# Shaping a minibinder for ribosomal protein uS7

The binder covers the C-terminal end of small ribosomal subunit protein uS7 from Chloroherpeton thalassium: one face of a helix, the aromatic-rich tail beyond it, and the edge of a nearby strand. All structures and binding outcomes here come from computation, not from measurement.

Target sequence: MRRKAASKRLTLTDQRFNDEIIYRLINAVMIDGKKSVATKVVYDAMDIVGEKSEESALDVFHKAMTNISPVVEVRGKRVGGATYQIPMEVRAERRVALALRWLKKYSESRSGKSMATRLAAEILDASNSQGSAVKKREEVHKMAEANKAFSHFRF

Starting binder: GGSPEVEIYKRLLEIVKASMRILMDIFNYATREGDLELAQRTLAIFKVLHAIKNELERRIRERQ

Predicted structure:
């Protein structure tokens, strides 16, 4: 039985949590169009998160996403044939995209038997402002800060 | 008088400025490559040279 097509925005959520960001994580984890495999990985990870936390798994996940999401980054800007490295605020849509990219990347880099256990561990660490995805966010912010400080010098 | 001393400071100032230009290139490279450690270390050195530049300029200005 298919959900109604007139609610296209609502079909952009997952079936278990009715959450847009979980839906996007499933798509980010998906390999070769195998959505059912990616869904099981994500839901198994959320089960582990829920078992290890007093908060709901969804609340922990969103806290993790907030802690991974960058606010500023350095971007190249071309002015008169030269490229300048400019610290810029990250737009909201890109913040989510970067956070999901880093969550996936650094979960894949963890040791552990299954992707579900690695993903859950990274989510739990990030919810406590720890882990490699949060470290990546801090590095991006520190580079932006360095470029801001550098811009104060006259040449 | 103070003329030889000022000339020495002017020569040192040009060396400091040239070094700062090189560090600027290194910093821009580090930023482009995402090399945070190199960027931070280069910026730290750059700040020291900038302070030396300002001191040399002050000494030149005061002795003219």
């Amino acid at each position: 039985m298919r959900r109604k097509a007139a609610s296209k925005r609502l079909t952009l959520t997952d079936q278990r949590f009715n959450d847009e960001i979980i839906y996007r994580l499933i798509n980010a984890v998906m390999i070769d169009g195998k959505k059912s495999v990616a869904t099981k990985v994500v839901y198994d990870a959320m089960d582990i998160v829920g078992e290890k936390s007093e908060e709901s798994a969804l609340d922990v996940f969103h806290k993790a996403m907030t802690n991974i999401s960058p606010v500023v980054e350095v971007r190249g800007k071309r002015v008169g044939g030269a490229t300048y490295q400019i610290p810029m605020e990250v737009r909201a849509e890109r913040r989510v995209a970067l956070a999901l990219r880093w969550l996936k990347k650094y979960s894949e880099s963890r040791s552990g038997k299954s992707m579900a256990t690695r993903l859950a561990a990274e989510i739990l660490d990030a919810s406590n402002s720890q882990g490699s995805a949060v470290k990546k966010r801090e590095e991006v912010h520190k580079m932006a800060e360095a470029n801001k400080a550098f811009s104060h010098f006259r040449f | 008088g103070g003329s030889p001393e000022v000339e020495i400071y002017k020569r040192l100032l040009e060396i400091v400025k040239a070094s700062m230009r090189i560090l600027m290139d290194i910093f821009n490279y580090a930023t482009r490559e995402g090399d945070l450690e190199l960027a931070q270390r280069t910026l730290a050195i750059f700040k020291v040279l900038h302070a030396i530049k300002n001191e040399l300029e002050r000494r030149i200005r005061e002795r003219q």

The binder has 64 residues, and every higher residue number below belongs to the target. Its first helix lays Met20, Met24, Phe27 and Thr31 along the site, while its second contributes Leu36, Ala39, Leu43, Phe46, Lys47 and His50. Each mutant is built on and compared with the current lead, initially this starting design.

## 1. K47V+H50F

Q: Is K47V+H50F an improvement over the current lead?

A: No, it is predicted to be a large step backward. Lys47 and His50, on the second helix, both rest against target Phe153, and the mutant has no reliable placement. Valine is shorter than lysine and less suited to helices, while phenylalanine lacks histidine's polar atoms. Either change could be responsible.

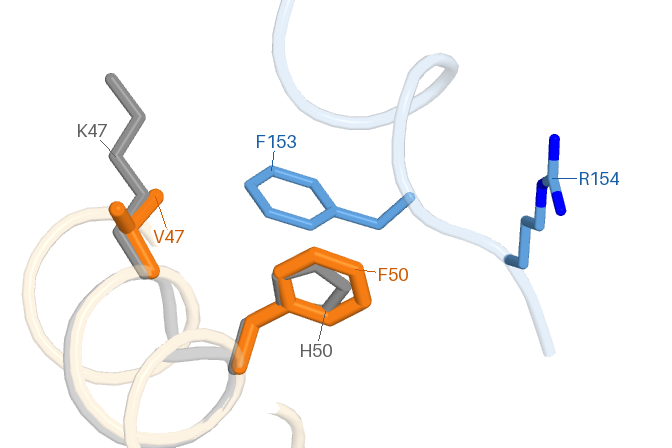
K47V+H50F is overlaid on the earlier pose near target Phe153 and Arg154, with old side chains gray, new ones orange and target residues blue. Throughout, dashed lines are the polar contacts of just the one model drawn; the text counts only contacts that most of the models share.

## 2. N28H+A39P

Q: True or false: N28H+A39P binds less tightly than the current lead.

A: True, it is predicted to bind far less tightly. Asn28 on the first helix only grazes target Phe150, whereas Ala39 sits against Met143. No dependable complex emerges. Proline lacks a backbone amide hydrogen and may distort the second helix, though His28 cannot be cleared.

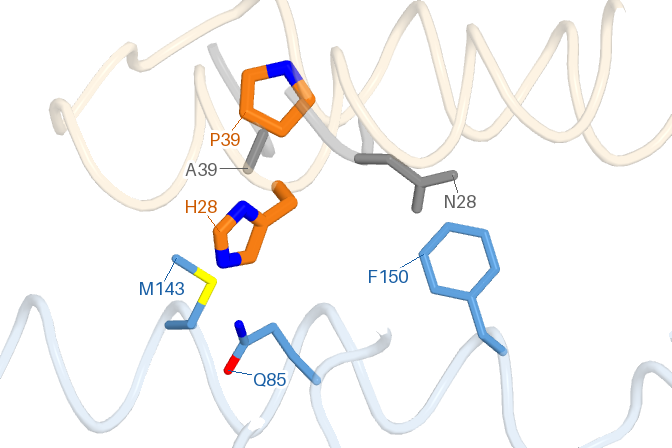
N28H+A39P is shown with target Gln85, Met143 and Phe150.

## 3. L36F+K47R

Q: Is binding diminished in L36F+K47R?

A: Yes, predicted binding is greatly diminished. Leu36, early in the second helix, nestles among target Glu139, Lys142 and Met143, where a rigid ring may fit poorly. Arginine keeps the charge of Lys47 beside Phe153 but has a broader tip. The mutant's position is too uncertain to reveal new contacts.

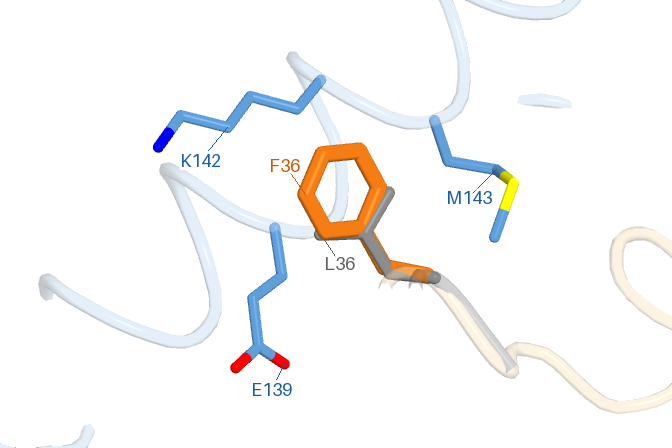
L36F is shown with target Glu139, Lys142 and Met143.

## 4. T31S+D35K

Q: How would you describe the impact of T31S+D35K on binding?

A: Positive, the prediction says, and this mutant becomes the current lead. Thr31 touches target Val74, Gln85, Met143 and Asn147, hydrogen-bonding to the last. Serine, a methyl group smaller, keeps that bond and the Gln85 contact while shedding the other packing. In the binder's loop, Lys35 reverses the charge of Asp35 but still only brushes Met143. An easier fit or more favorable charge might help, but the contacts alone don't explain the gain.

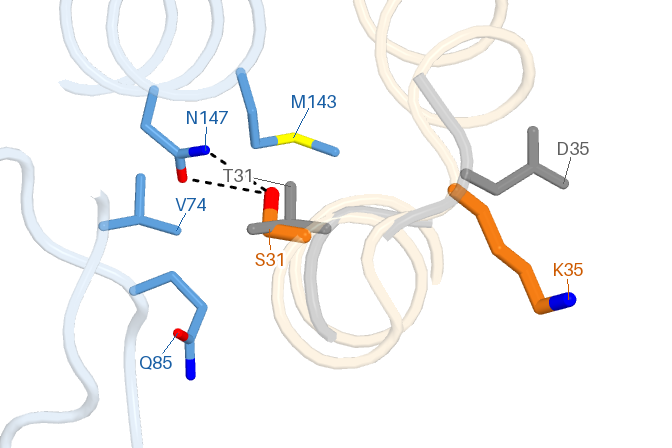
T31S+D35K is shown with target Val74, Gln85, Met143 and Asn147.

## 5. N28H+S31A

Q: How does N28H+S31A look for binding?

A: Poor; modelled binding deteriorates sharply. Ala31 still meets target Gln85 but has no hydroxyl to bond with Asn147. His28 skims only Phe150, where Asn28 also skims Tyr84 and Arg154. Binder Met20 and Met24 gain contact with Phe155, without rescuing the result. The lost hydrogen bond is a plausible cause, although His28 appears in both this setback and mutant 2.

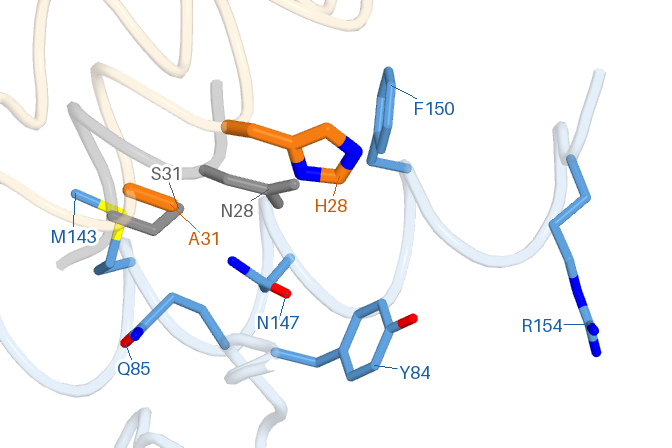
N28H+S31A is shown with target Tyr84, Gln85, Asn147, Phe150 and Arg154.

## 6. M24A+F27M

Q: Does M24A+F27M make this binder stickier to the target?

A: No, it is predicted to be about equally sticky, so the current lead stays. Ala24 gives up most of Met24's contact with target Phe150, while Met27 covers Ala146, Asn147 and Phe150 just as Phe27 does. Binder Asn28 gains a hydrogen bond to the Thr83 backbone, and Leu43 reaches Ala149, perhaps compensating. A flexible hydrophobic chain seems able to stand in for the ring.

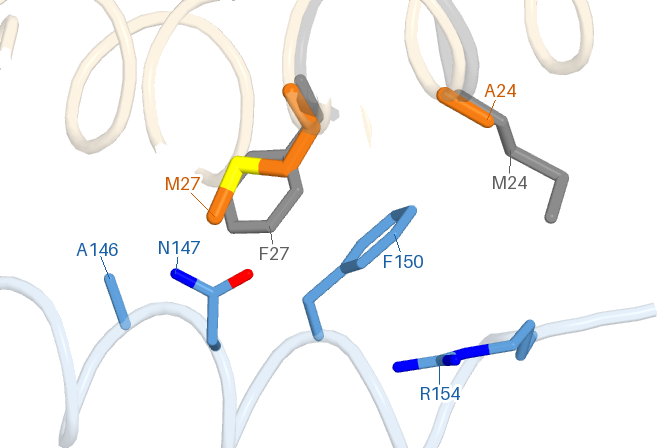
M24A+F27M is shown with target Ala146, Asn147, Phe150 and Arg154.

## 7. S31W+L36Y

Q: Does S31W+L36Y improve on the current lead?

A: No, the prediction is a major step backward, with no trustworthy binding arrangement. Tryptophan replaces the small hydroxyl that bonds to target Asn147, and tyrosine replaces the leucine beside Glu139, Lys142 and Met143. Both rings may crowd this end of the interface.

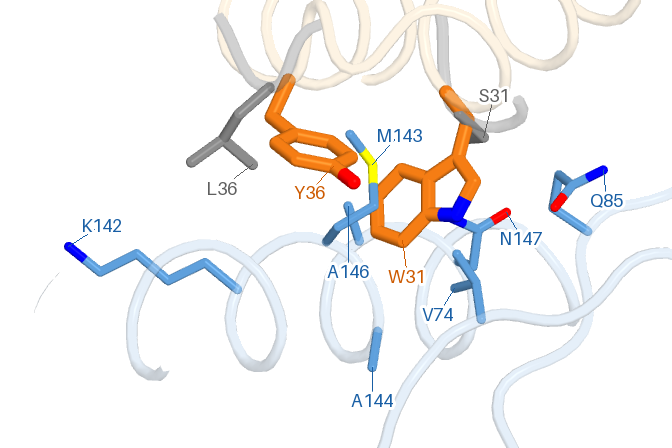
S31W+L36Y is overlaid on the earlier pose near target Gln85, Lys142, Met143 and Asn147.

## 8. R32Q+F46Y

Q: True or false: R32Q+F46Y binds less tightly than the current lead.

A: True, modelled binding is much weaker. Arg32 on the first helix leans on target Gln85, which the shorter, neutral Gln32 scarcely reaches. Tyr46 retains Phe46's contacts with Phe150 and Phe153, but brings a hydroxyl into a greasy patch. Shedding water from that group could be costly, as could the loosened strand contact.

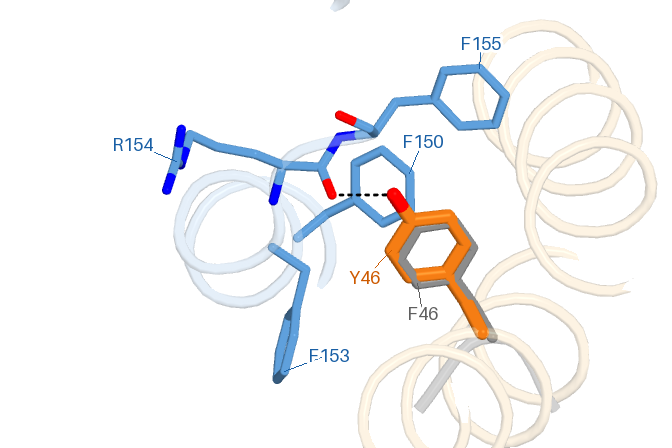
F46Y is shown with target Phe150, Phe153, Arg154 and Phe155.

## 9. S31Q+L43V

Q: Does S31Q+L43V diminish binding?

A: Yes, heavily, according to the prediction. Gln31 keeps the Gln85 contact and the bond to Asn147, and adds target Met143. Val43 meets Ala146 and Phe150, as Leu43 does. These contacts don't explain the drop. Glutamine may be cramped, or valine may fill its space less well and weaken the second helix.

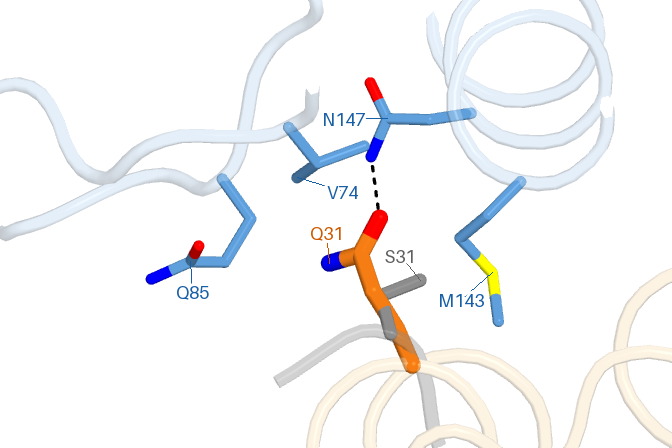
S31Q is shown with target Val74, Gln85, Met143 and Asn147.

## 10. N28V+A30Q

Q: What impact does N28V+A30Q have on binding?

A: Strongly negative, most likely, as the model cannot settle on a complex. Both first-helix positions are peripheral: Asn28 lightly contacts target Tyr84, Phe150 and Arg154, and Ala30 grazes Met143. Such faint contacts explain little. Branched valine or the larger glutamine might disturb the binder's own fold.

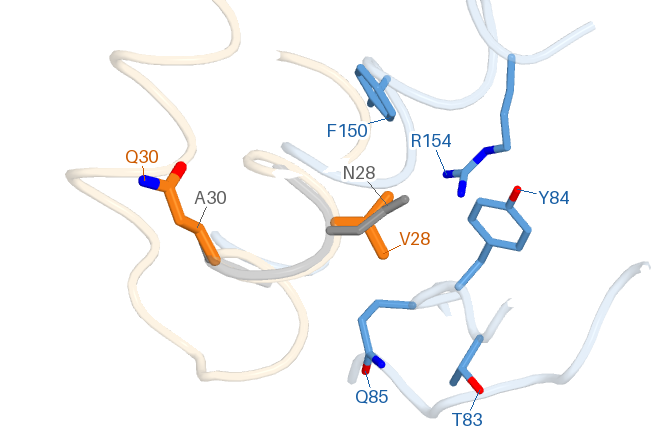
N28V+A30Q is overlaid on the earlier pose near target Tyr84, Gln85, Phe150 and Arg154.

## 11. K35M+F46Y

Q: What is the outlook for binding with K35M+F46Y?

A: Poor; predicted binding falls steeply and the docking becomes uncertain. Methionine removes the loop's Lys35 charge near target Met143, and tyrosine again adds a hydroxyl beside Phe150 and Phe153. F46Y now accompanies large losses with different partners, suggesting, without proving, that this patch prefers an unadorned ring.

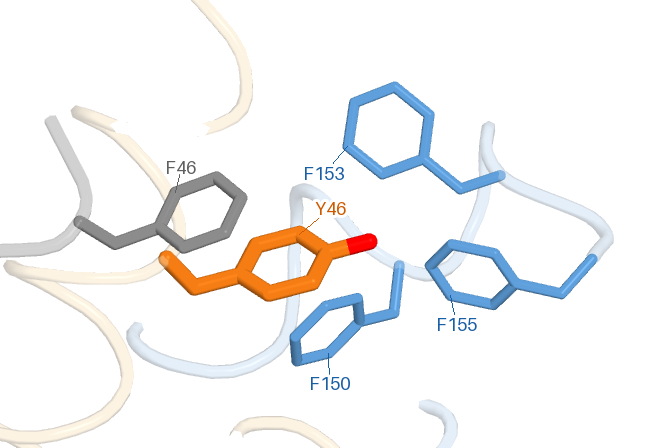
F46Y is shown with target Phe150, Phe153 and Phe155.

## 12. F27N+K35M

Q: Does F27N+K35M make the binder stickier?

A: No, it is expected to be far less sticky, and no convincing placement is found. Phe27 covers target Ala146, Asn147 and Phe150. Unlike methionine, short, polar asparagine probably cannot shield that surface from water. Losing the charge at loop position 35 may also contribute.

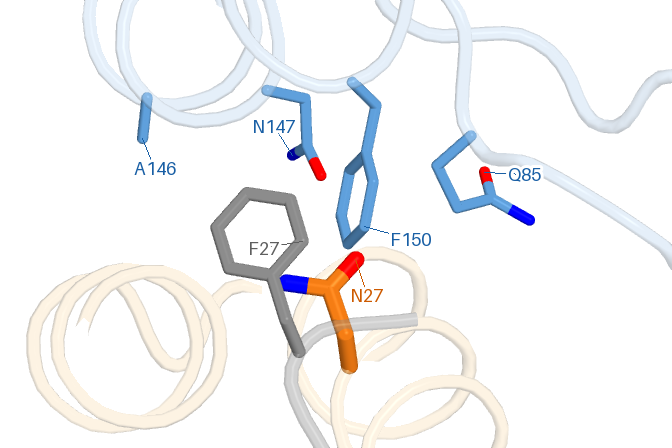
F27N is shown with target Gln85, Ala146, Asn147 and Phe150.

## 13. F27R+R32Q

Q: Is F27R+R32Q a better binder than the current lead?

A: No, it is a long step backward in the prediction, leaving the complex unresolved. Arginine has the length to replace Phe27, but would probably bury a charge against target Ala146 and Phe150. Gln32 also shortens the side chain that reaches Gln85, so the blame cannot be divided.

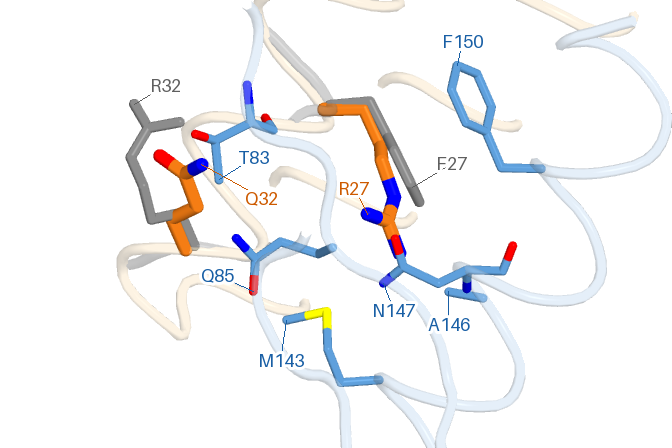
F27R+R32Q is overlaid on the earlier pose near target Gln85, Ala146, Asn147 and Phe150.

## 14. F27D+L43F

Q: True or false: F27D+L43F has a weaker grip than the current lead.

A: True, its predicted grip is far weaker, with no credible binding mode. Phe27 and Leu43 approach target Ala146 and Phe150 from neighboring helices. Aspartate puts a water-loving charge into this shared hydrophobic contact, and phenylalanine may overfill leucine's place.

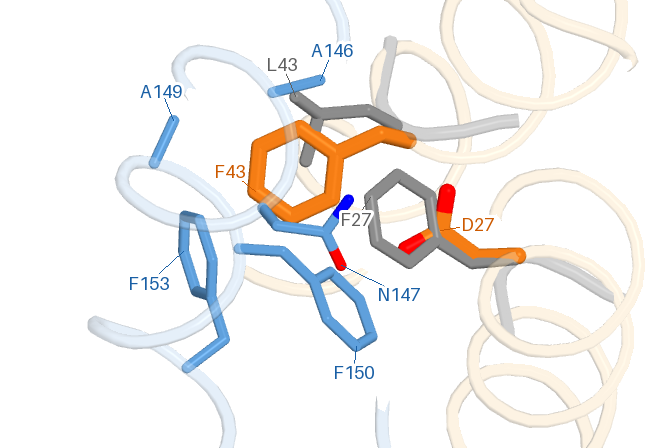
F27D+L43F is overlaid on the earlier pose near target Ala146, Asn147, Ala149, Phe150 and Phe153.

## 15. S31P+K47Q

Q: Is binding reduced in S31P+K47Q?

A: Yes, computed binding is severely reduced, and the binder finds no clear seat. Proline removes the hydroxyl that bonds to target Asn147 and may bend the first helix. Glutamine trades Lys47's long, charged chain beside Phe153 for a shorter, neutral one, another possible cost.

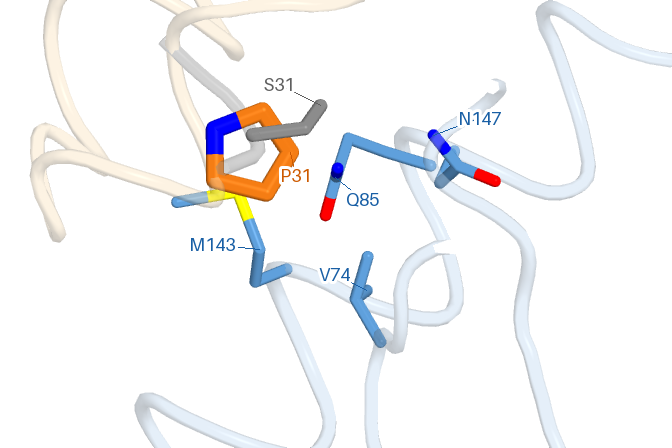
S31P is shown with target Val74, Gln85, Met143 and Asn147.

## 16. M24W+A39M

Q: How would you rate the effect of M24W+A39M on binding?

A: Very negative, the model indicates. Trp24 keeps Met24's contact with target Phe150 and adds Arg154, while Met39 meets Met143 as Ala39 does. No lost contact accounts for the result. One or both larger side chains may prevent the surfaces from closing snugly.

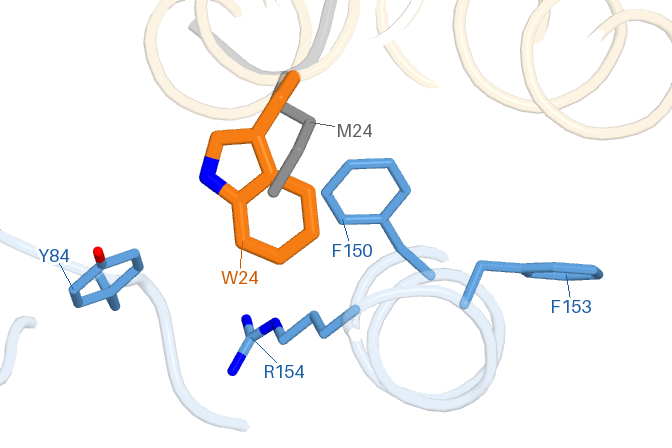
M24W is shown with target Tyr84, Phe150, Phe153 and Arg154.

## 17. M24K+H50Y

Q: How does M24K+H50Y look for binding?

A: Promising: predicted binding improves, and this mutant becomes the current lead. Like methionine, Lys24 lies along target Phe150, but it also hydrogen-bonds to the backbone of Phe155, the target's final residue. Tyr50 keeps His50's contact with Phe153 using a larger ring. Binder Lys17, Met20 and Arg21 now close around Phe155. Better capture of the tail may explain the gain, though neither substitution is tested alone.

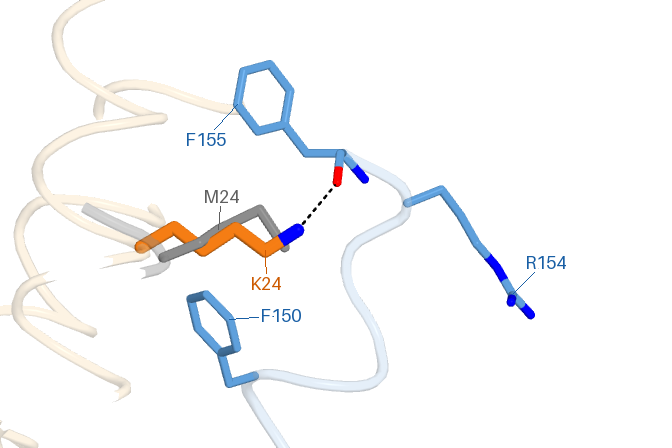
M24K is shown with target Phe150, Arg154 and Phe155.

## 18. F27A+S31N

Q: Is the binder stickier with F27A+S31N?

A: No, it is predicted to be much less sticky, and its placement is unreliable. Alanine removes the ring covering target Ala146, Asn147 and Phe150, probably leaving a gap. Asparagine can form hydrogen bonds, but may not reproduce Ser31's compact fit between Gln85 and Asn147.

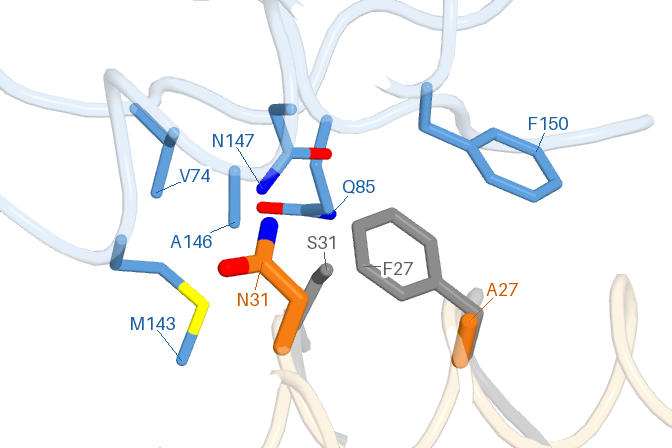
F27A+S31N is overlaid on the earlier pose near target Gln85, Ala146, Asn147 and Phe150.

## What this target wants

The best design is mutant 17, carrying M24K+T31S+D35K+H50Y. It is predicted to bind far better than the starting design, through a confidently modelled interface.

Final binder: GGSPEVEIYKRLLEIVKASMRILKDIFNYASREGKLELAQRTLAIFKVLYAIKNELERRIRERQ

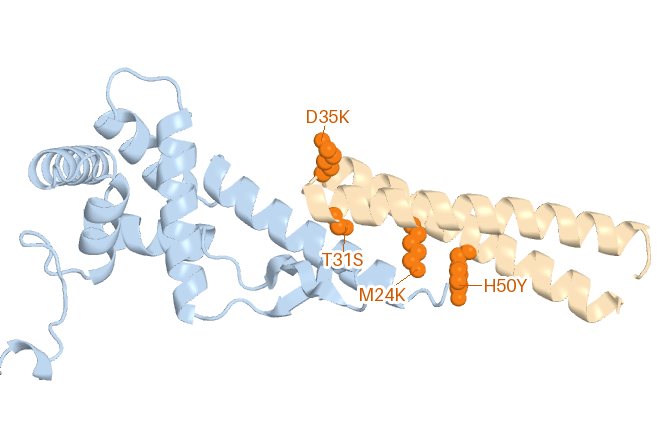
The final complex shows the target in pale blue and the binder in pale orange, with side chains that differ from the start as orange spheres.

Substitutions always come in pairs here, so preferences at single positions are inferences. At the center, the predictions favor hydrophobic cover for target Ala146 and Phe150: phenylalanine, or possibly methionine, at binder position 27, supported by Leu43 and Phe46.

Toward the strand and the earlier part of the target helix, they favor a small hydrogen-bonding side chain, Ser31, facing Gln85 and Asn147. Leu36 and Ala39 fit against Met143, with Arg32 and Lys35 retained nearby.

At the tail, they favor long chains with charged tips alongside aromatic rings. Lys24 spans Phe150 and the Phe155 backbone, Lys47 and Tyr50 flank Phe153, and Lys17, Met20, Arg21, Phe46 and Lys53 surround Phe155.

The predictions argue against proline in either helix, small or polar residues at 27, and losing the hydroxyl or adding bulk at 31. Larger side chains at 36 and 39, tyrosine at 46, and the replacements tried at 28, 43 and 47 also appear only in much poorer mutants. Extra contact alone is no guide: the favored designs pair close hydrophobic packing with well-placed hydrogen bonds at its edges.